# A nanobody against a Paenibacillus iron-sulfur cluster biosynthesis protein

The starting design is a 112-residue nanobody that sits across a helix and two neighboring loops of its target, an iron-sulfur cluster biosynthesis family protein from Paenibacillus. Nothing here is measured: every structure and every effect on binding is a computed prediction.

Target, possibly one domain of the protein: MTLTSSASEQLAKRLGGHPGTLRLVYDSEGCGCAVDGVAALWITGAPENGDVSVADGPPAGIWIDPRQLIFFEDNVKLDYREHARSFRLYSDNQIYSGSLSVIDRRPAPIV

Starting binder: EVQLVESGGGLVQAGGSLRLSCVASGITVSTAYLAWYRQPPGNERDWVATIFSKLLFYADSVKGRFTVSRDNAKNTLYLQMNSLEPEDTATYYCWDWNNRIWGQGTLVTVSS

In silico complex, binder last:
């Protein structure tokens, strides 16, 4: 998995300059049509036990549950399109998401 | 081997200025994700600022007073601290995200 410079910079903004971890997830429950699931990125504090690395960053390492690797090609790319204000997850062969959700799953700060 | 060495700390009066240096070896400062942290006496380390690519991030408590910069030829990260307050008294550390390496720290004491 590779990140464009625009994607790396936008993720750094989402992290607010703090260190973090990203998790690539494939959610098959949200569709309702019997078809493909939806990819998303989660901002987390640390990798889950058993996760494997799919990118080193910067600004953060990207990890995945190895059981979900089957949903992704080896050479997936992440871009951020400024005009659309959205992340695009794709390969040379397909688009996984034209508007990839980045969801902050870190605990809320304790005052 | 990756090493970070801070310097430039000292005693300064409130309202004064200091510039801290972090000399790096084993990494390239121009492309690294680097940060300054500080540890006030008896407290945990607090985030101060981050530099990554063309992006600069600052904690609210230092915004407008502190500036991060780098000199790629010297492989050095700087923290310019202006309008210092007694609450800025701390040991200041530079940190490299990729290697998870801290420097040894440099003490800044701001007197009233």
């Amino acid at each position: 998995m590779t990140l464009t410079s625009s994607a790396s910079e936008q993720l750094a903004k989402r992290l607010g300059g703090h260190p973090g971890t990203l998790r690539l997830v494939y959610d098959s429950e949200g569709c309702g049509c019997a078809v493909d699931g939806v990819a998303a990125l989660w901002i987390t504090g640390a990798p889950e036990n058993g996760d494997v690395s799919v990118a080193d960053g910067p600004p953060a390492g990207i990890w995945i549950d190895p059981r979900q690797l089957i949903f992704f090609e080896d050479n997936v790319k992440l871009d951020y399109r400024e005009h659309a204000r959205s992340f695009r997850l794709y390969s040379d062969n397909q688009i996984y998401s034209g508007s990839l959700s980045v969801i902050d799953r870190r605990p809320a700060p304790i005052v | 081997e990756v090493q970070l060495v801070e310097s430039g700390g000292g005693l300064v009066q409130a309202g004064g200025s200091l510039r801290l240096s972090c000399v790096a070896s084993g990494i390239t400062v121009s492309t690294a994700y680097l940060a300054w942290y500080r540890q006030p006496p008896g407290n945990e380390r607090d985030w101060v600022a981050t530099i990554f690519s063309k992006l600069l991030f600052y904690a609210d408590s230092v915004k407008g007073r502190f500036t991060v910069s780098r000199d790629n030829a010297k492989n050095t990260l700087y923290l310019q601290m202006n309008s210092l307050e007694p609450e800025d008294t701390a040991t200041y550390y530079c940190w490299d995200w990729n290697n998870r390496i801290w420097g040894q720290g440099t003490l800044v004491t701001v007197s009233s």

Numbering is sequential along each chain, with no antibody scheme applied.

The binder's CDR2 covers the helix, where F52, L55 and F57 rest on a surface formed by the target's S8, E9, A12 and K13. The binder's S53 and K54 add a hydrogen bond and a salt bridge to E9.

In the loop after the helix, the target's G17 takes backbone hydrogen bonds from the binder's Y33 (CDR1) and T50 (CDR2), with framework W47 alongside. From CDR3, W95 touches the target's P19, while W97 reaches from P19 to the second loop, around P59.

## CDR3 and the target's loops

Grafting L34I/W97Y onto the starting design greatly improves its predicted grip. W97 lies against the target's P19, D56, P59, A60 and G61. The smaller Y97 concentrates on one loop, touching H18 and P19 and hydrogen bonding to the backbone of G17. That bond may help, but CDR1 position 34, which has no steady target contact as either residue, could contribute indirectly. Both mutations carry forward.

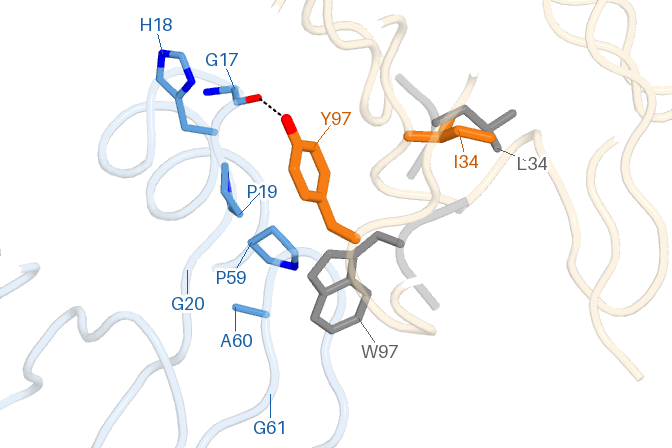
W97Y and L34I near the target's G17, H18, P19 and P59, with old side chains in gray, new ones in orange and target residues in blue. In every panel, a dashed line is a polar contact in that particular model; only those that persist from model to model count as bonds in the text.

## The helix-facing side and its neighbors

When introduced into this binder, F52R/S53F is predicted to impair binding severely. F52 covers the target's S8, E9, A12 and P58, and S53 hydrogen bonds to E9. Arginine puts a charge where a flat ring fits, and phenylalanine cannot replace the serine's bond. The variant has no reliable placement and is dropped.

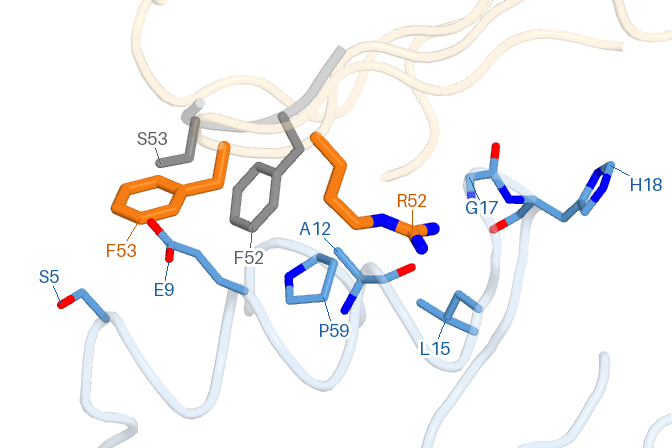
F52R and S53F near the target's E9, A12 and P59, with the variant laid onto the earlier pose.

The L55I/Y97K variant probably binds far worse. Isoleucine moves the branch point of the side chain lying on the target's E9 and K13, while lysine removes the ring beside H18 and P19. With no convincing complex to inspect, either could be responsible. L55 and Y97 stay.

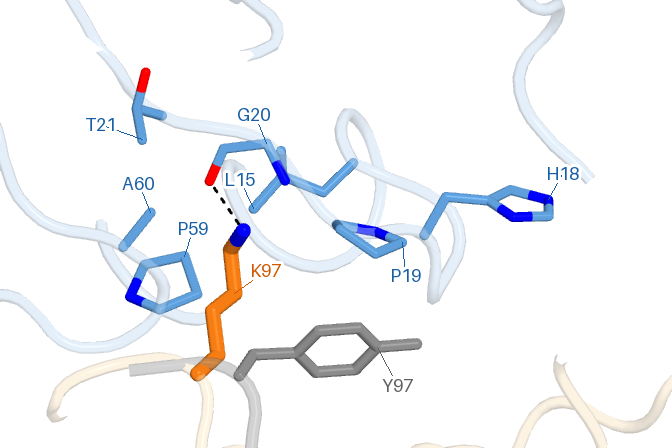
Y97K beside the target's H18, P19 and P59.

If the binder undergoes F52Y/Y97V, its complex is expected to form much less readily. Tyrosine adds a hydroxyl to the ring against the helix, and valine is too short to mimic Y97's bond to the target's G17. The binder's position becomes uncertain, and the pair is discarded.

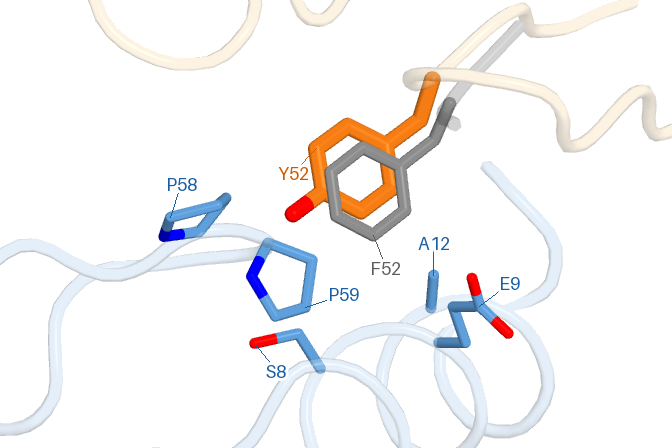
F52Y beside the target's S8, E9, A12 and P58.

For Y33K/F52Y, the computed call is strongly unfavorable. Y33 hydrogen bonds to the backbone of the target's G17 and H18 and leans on P59. Lysine can donate hydrogen bonds too, but it is flexible, charged and has no flat face to offer a proline. No dependable pose emerges, though F52Y may share the blame.

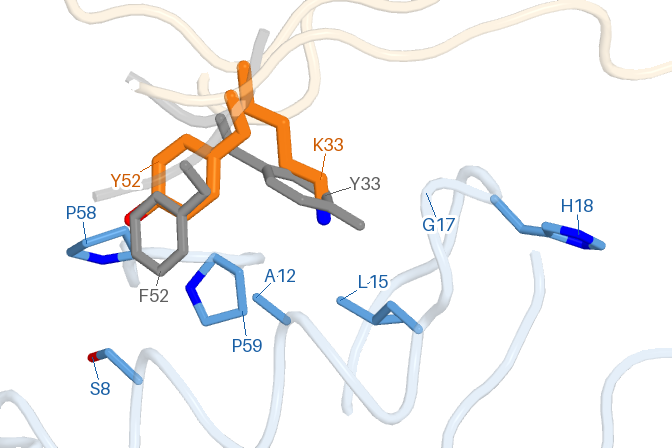
Y33K and F52Y among the target's A12, G17, H18 and P59.

F52W/K54S likely disfavors complex formation, and by a wide margin. W52 touches the same target residues as F52, and serine ends what is only a marginal contact between K54 and the target's E9. Nearby, though, S53 loses its hold on E9 and Y33 loses its bond to H18. The larger ring may be nudging its neighbors out of register. Neither mutation is kept.

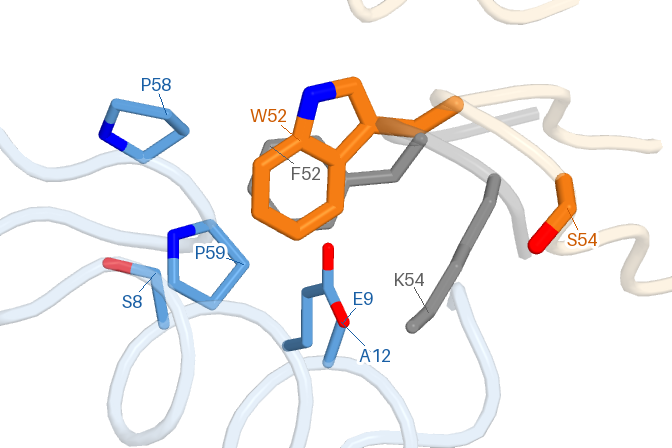
F52W and K54S near the target's S8, E9, A12 and P58.

Adding T31F/F57Q to the best design so far sharply loosens its modelled grip. T31, in CDR1, only grazes the target's P58, whereas F57 covers A12, K13, G16 and G17. Glycines leave backbone exposed for a ring to lie on, and glutamine may be a poor substitute. The new bulk at 31 could also matter, since the variant finds no clear seat.

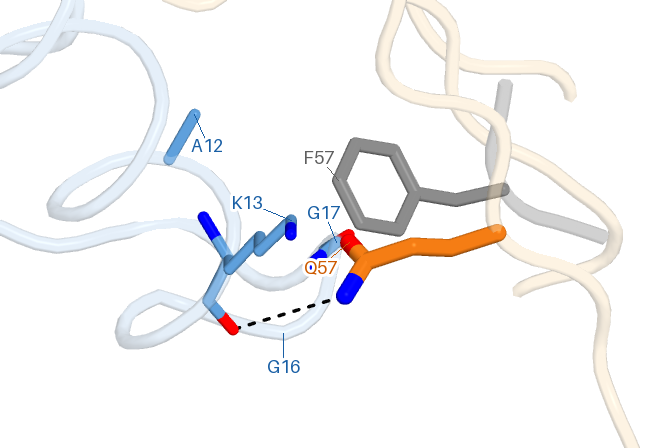
F57Q beside the target's A12, K13, G16 and G17.

## CDR3 beside the prolines

In this binder, Y97L/N98T improves predicted binding. L97 keeps the contact with the target's P19 but gives up tyrosine's bond to G17, so that bond appears dispensable. N98 touches only P58, while T98 rests on both P58 and P59 and hydrogen bonds to the P59 backbone. Threonine's methyl and hydroxyl plausibly suit a stretch of nonpolar rings and exposed carbonyls. The pair joins the best design so far.

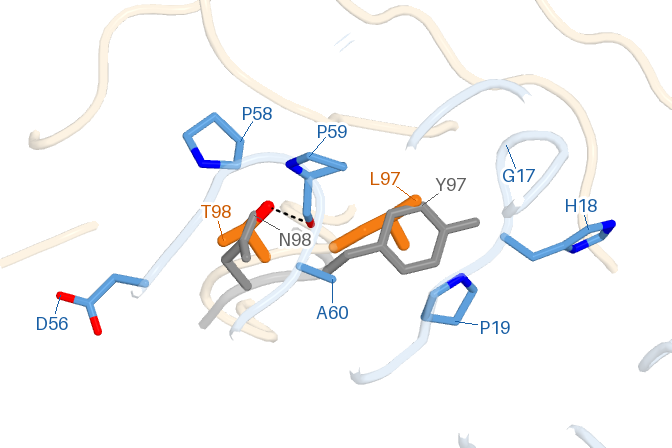
Y97L and N98T near the target's P19, P58 and P59.

## CDR1 and CDR2 where helix meets loop

The Y33L/L55W variant probably binds much more weakly. Y33 now nestles among the target's A12, L15, G17, H18 and P59, and leucine cannot reproduce its hydrogen bonds. Tryptophan also asks for much more room than L55 over the helix. The variant has no trustworthy pose and is set aside.

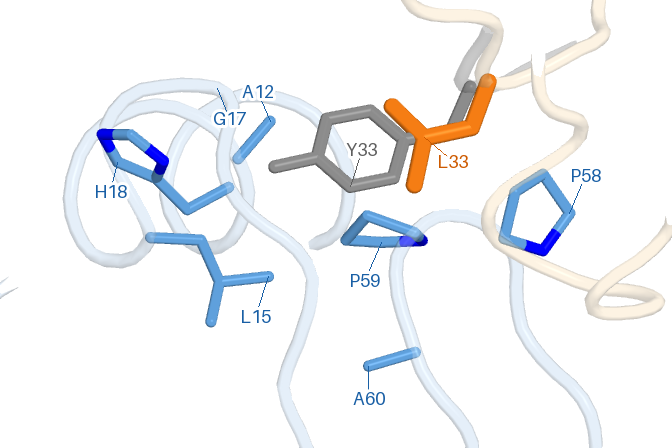
Y33L near the target's L15, G17, H18 and P59, with the variant laid onto the earlier pose.

With T31L/F52L, the complex is predicted to form far less readily. F52 spans the target's helix and its P58 and P59, a reach that leucine may lack, and L31 adds bulk at the edge near P58. The binder's placement is unresolved, so T31 and F52 remain.

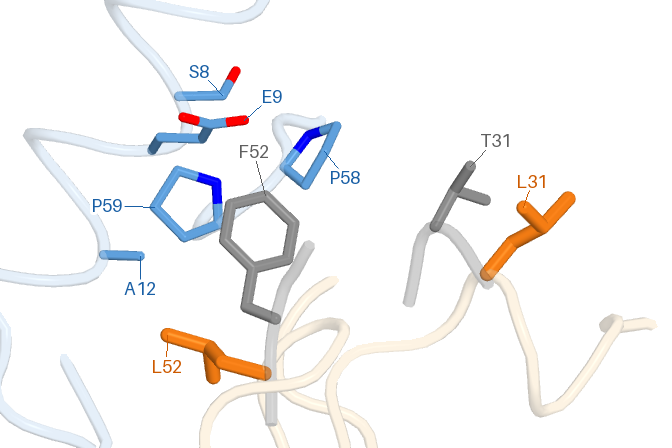
F52L and T31L near the target's A12, P58 and P59.

The computed verdict on L55K/F57W is also strongly unfavorable. Lysine replaces a leucine lying on the target's E9 and K13, where it could be repelled by K13 as well as attracted to E9. Tryptophan enlarges the ring over G16 and G17. No settled complex separates these effects, and the pair is not adopted.

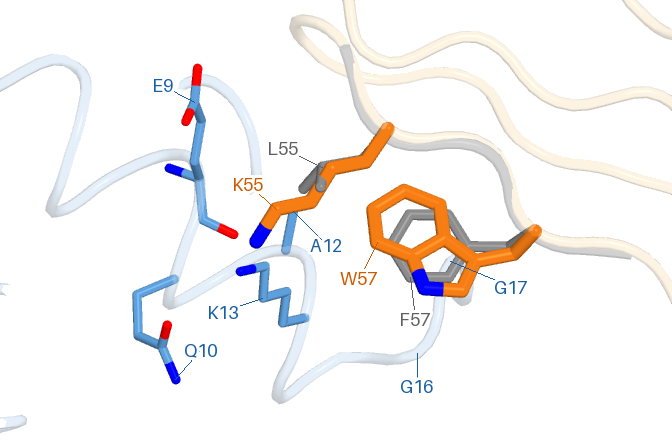
F57W and L55K near the target's E9, K13, G16 and G17, with the variant laid onto the earlier pose.

Y33V/L55Y likely works heavily against complex formation. Valine has neither the length nor the hydroxyl with which Y33 meets the target's G17 and H18, and tyrosine puts a rigid ring in place of L55 on the helix. Again the pose is uncertain, and the best design so far stands.

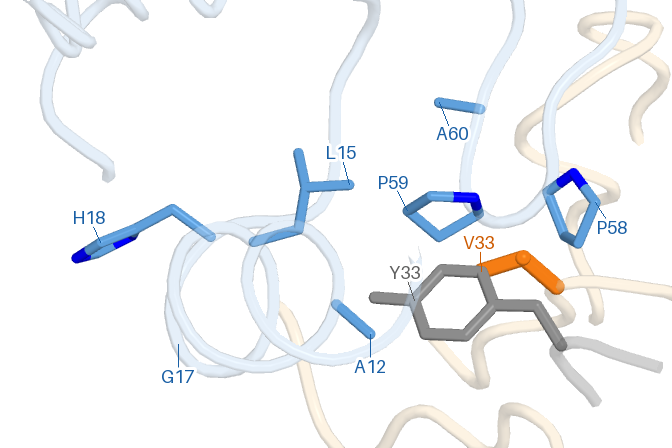
Y33V beside the target's L15, G17, H18 and P59.

## The glycine patch and the surrounding rim

Grafting F57W/R100N onto the best design so far tightens its predicted grip. Like F57, W57 covers the target's G16 and G17, but it touches A12 in place of K13. Its broader ring may suit this shallow surface. In CDR3, N100 gives up arginine's hydrogen bond to the target's T21 and makes no steady contact, so the contacts don't explain any benefit there. Both carry forward, and the result suggests that L55K was the trouble in the earlier pairing with F57W.

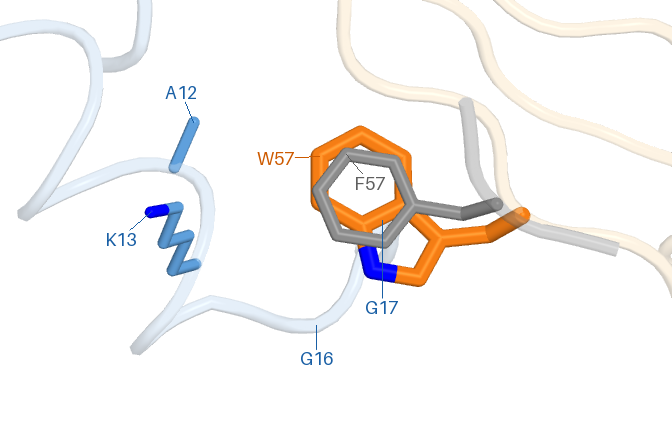
F57W beside the target's A12, K13, G16 and G17.

Introducing T31S/F52L impairs modelled binding. Position 31 still just brushes the target's P58. L52 keeps E9 and A12 but no longer reaches S8, P58 or P59, which suggests that phenylalanine's value lies in bridging helix and loop. The pair is dropped.

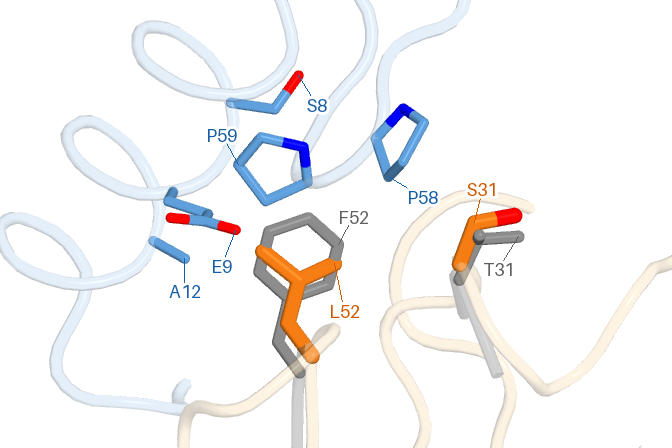
F52L and T31S near the target's S8, E9, A12, P58 and P59.

The F52R/W57N variant probably binds far worse. With both rings gone from the helix, the binder is modelled in a different pose. R52 forms a salt bridge with the target's E48, and N57 hydrogen bonds to the backbone of P47 and E48 and touches N49. These polar contacts apparently fail to make up for the original fit, and both aromatics stay.

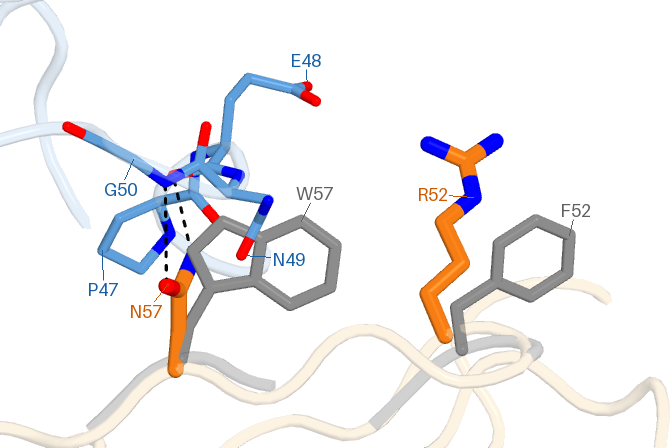
W57N and F52R near the target's P47, E48 and N49, with the old binder laid onto the new pose.

If the binder undergoes W57F/T98N, restoring two starting residues, the complex should form less readily, by prediction. F57 shifts from the target's A12 back to K13. N98 still touches P58 and P59, but hydrogen bonds to the backbone of D56 and A60 instead of P59. The contacts alone don't explain the loss. W57 and T98 are retained, though neither earns separate credit.

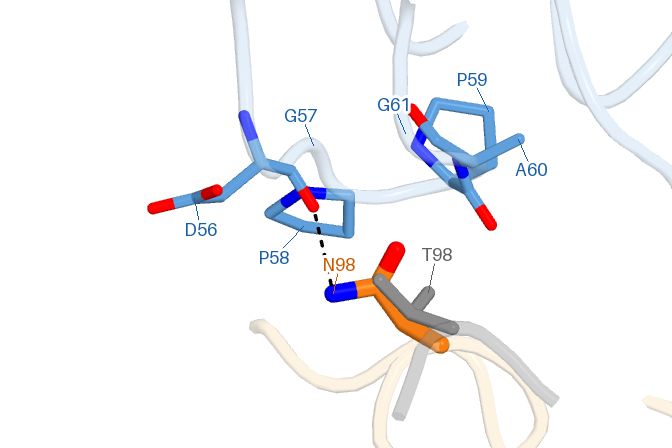
T98N beside the target's D56, P58, P59 and A60.

For T50R/F52L, the predicted effect is strongly unfavorable. T50 sits directly against the target's G17 and bonds to its backbone, probably leaving little room for arginine. Leucine again removes the bridging ring at 52. No credible pose results, and neither mutation is kept.

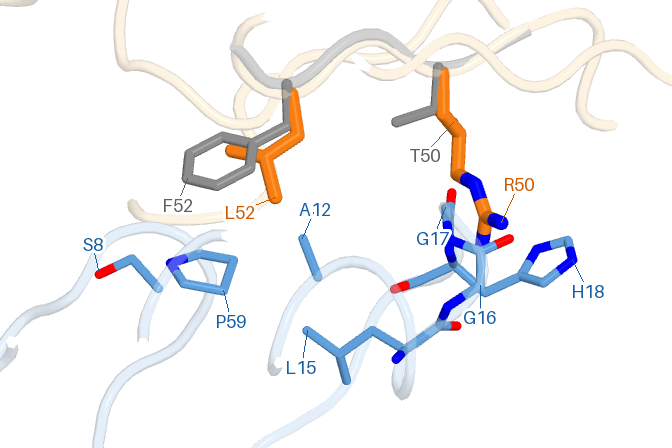
F52L and T50R near the target's A12, G17 and P59, with the variant laid onto the earlier pose.

T31L/W57L likely disfavors complex formation. L31 has as little contact with the target's P58 as threonine does, while L57 touches only G16, losing A12 and G17. The binder's Y33 and L55 pick up A12, but L55 lets go of E9. This rearrangement seems a poor replacement for a broad ring, and the pair is left out.

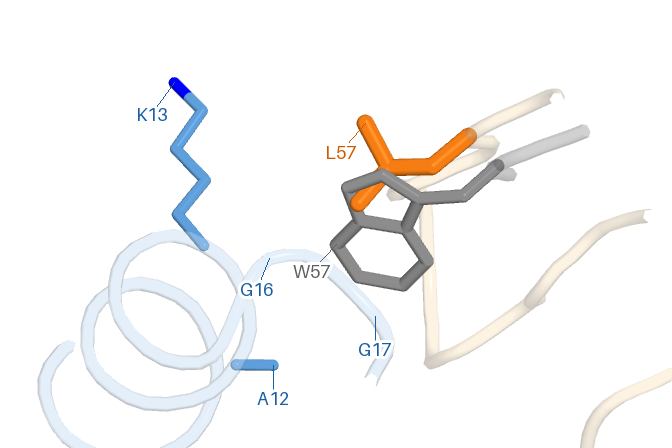
W57L beside the target's A12, G16 and G17.

## The whole interface

The best design overall carries L34I, F57W, W97L, N98T and R100N. It is predicted to bind far better than the starting nanobody, with a confidently modelled interface.

Final binder: EVQLVESGGGLVQAGGSLRLSCVASGITVSTAYIAWYRQPPGNERDWVATIFSKLLWYADSVKGRFTVSRDNAKNTLYLQMNSLEPEDTATYYCWDLTNNIWGQGTLVTVSS

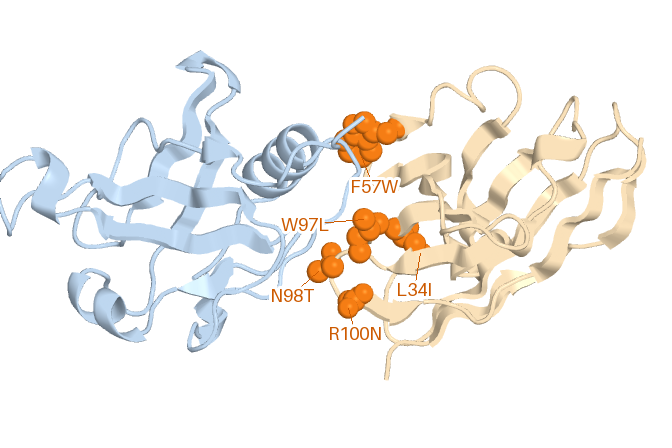
The final complex, with the target in pale blue, the binder in pale orange and side chains that differ from the start as orange spheres.

Because the mutations come in pairs, preferences at single positions are inferences. The predictions favor a binder that lays rings on the target's small residues and hydrogen bonds to its exposed backbone. At binder position 33, they favor tyrosine, bonding to the target's G17 and H18, with a compact T50 beside it. At 52 they favor phenylalanine, bridging the helix and P58–P59; every design with a larger, smaller or more polar residue there fares worse. At 57 they favor a broad aromatic over A12, G16 and G17, with tryptophan in the best design.

Around that core, the favored binder keeps L55 on the helix and the polar S53 and K54 facing the target's E9. Its W47, W95 and L97 give nonpolar cover to the target's H18 and P19, and its small, polar T98 meets P58 and P59. The predictions argue against new charges at 33, 50, 52, 55 or 97, against bulky rings at 53 or 55, and against trading the aromatics at 33, 52 and 57 for smaller side chains.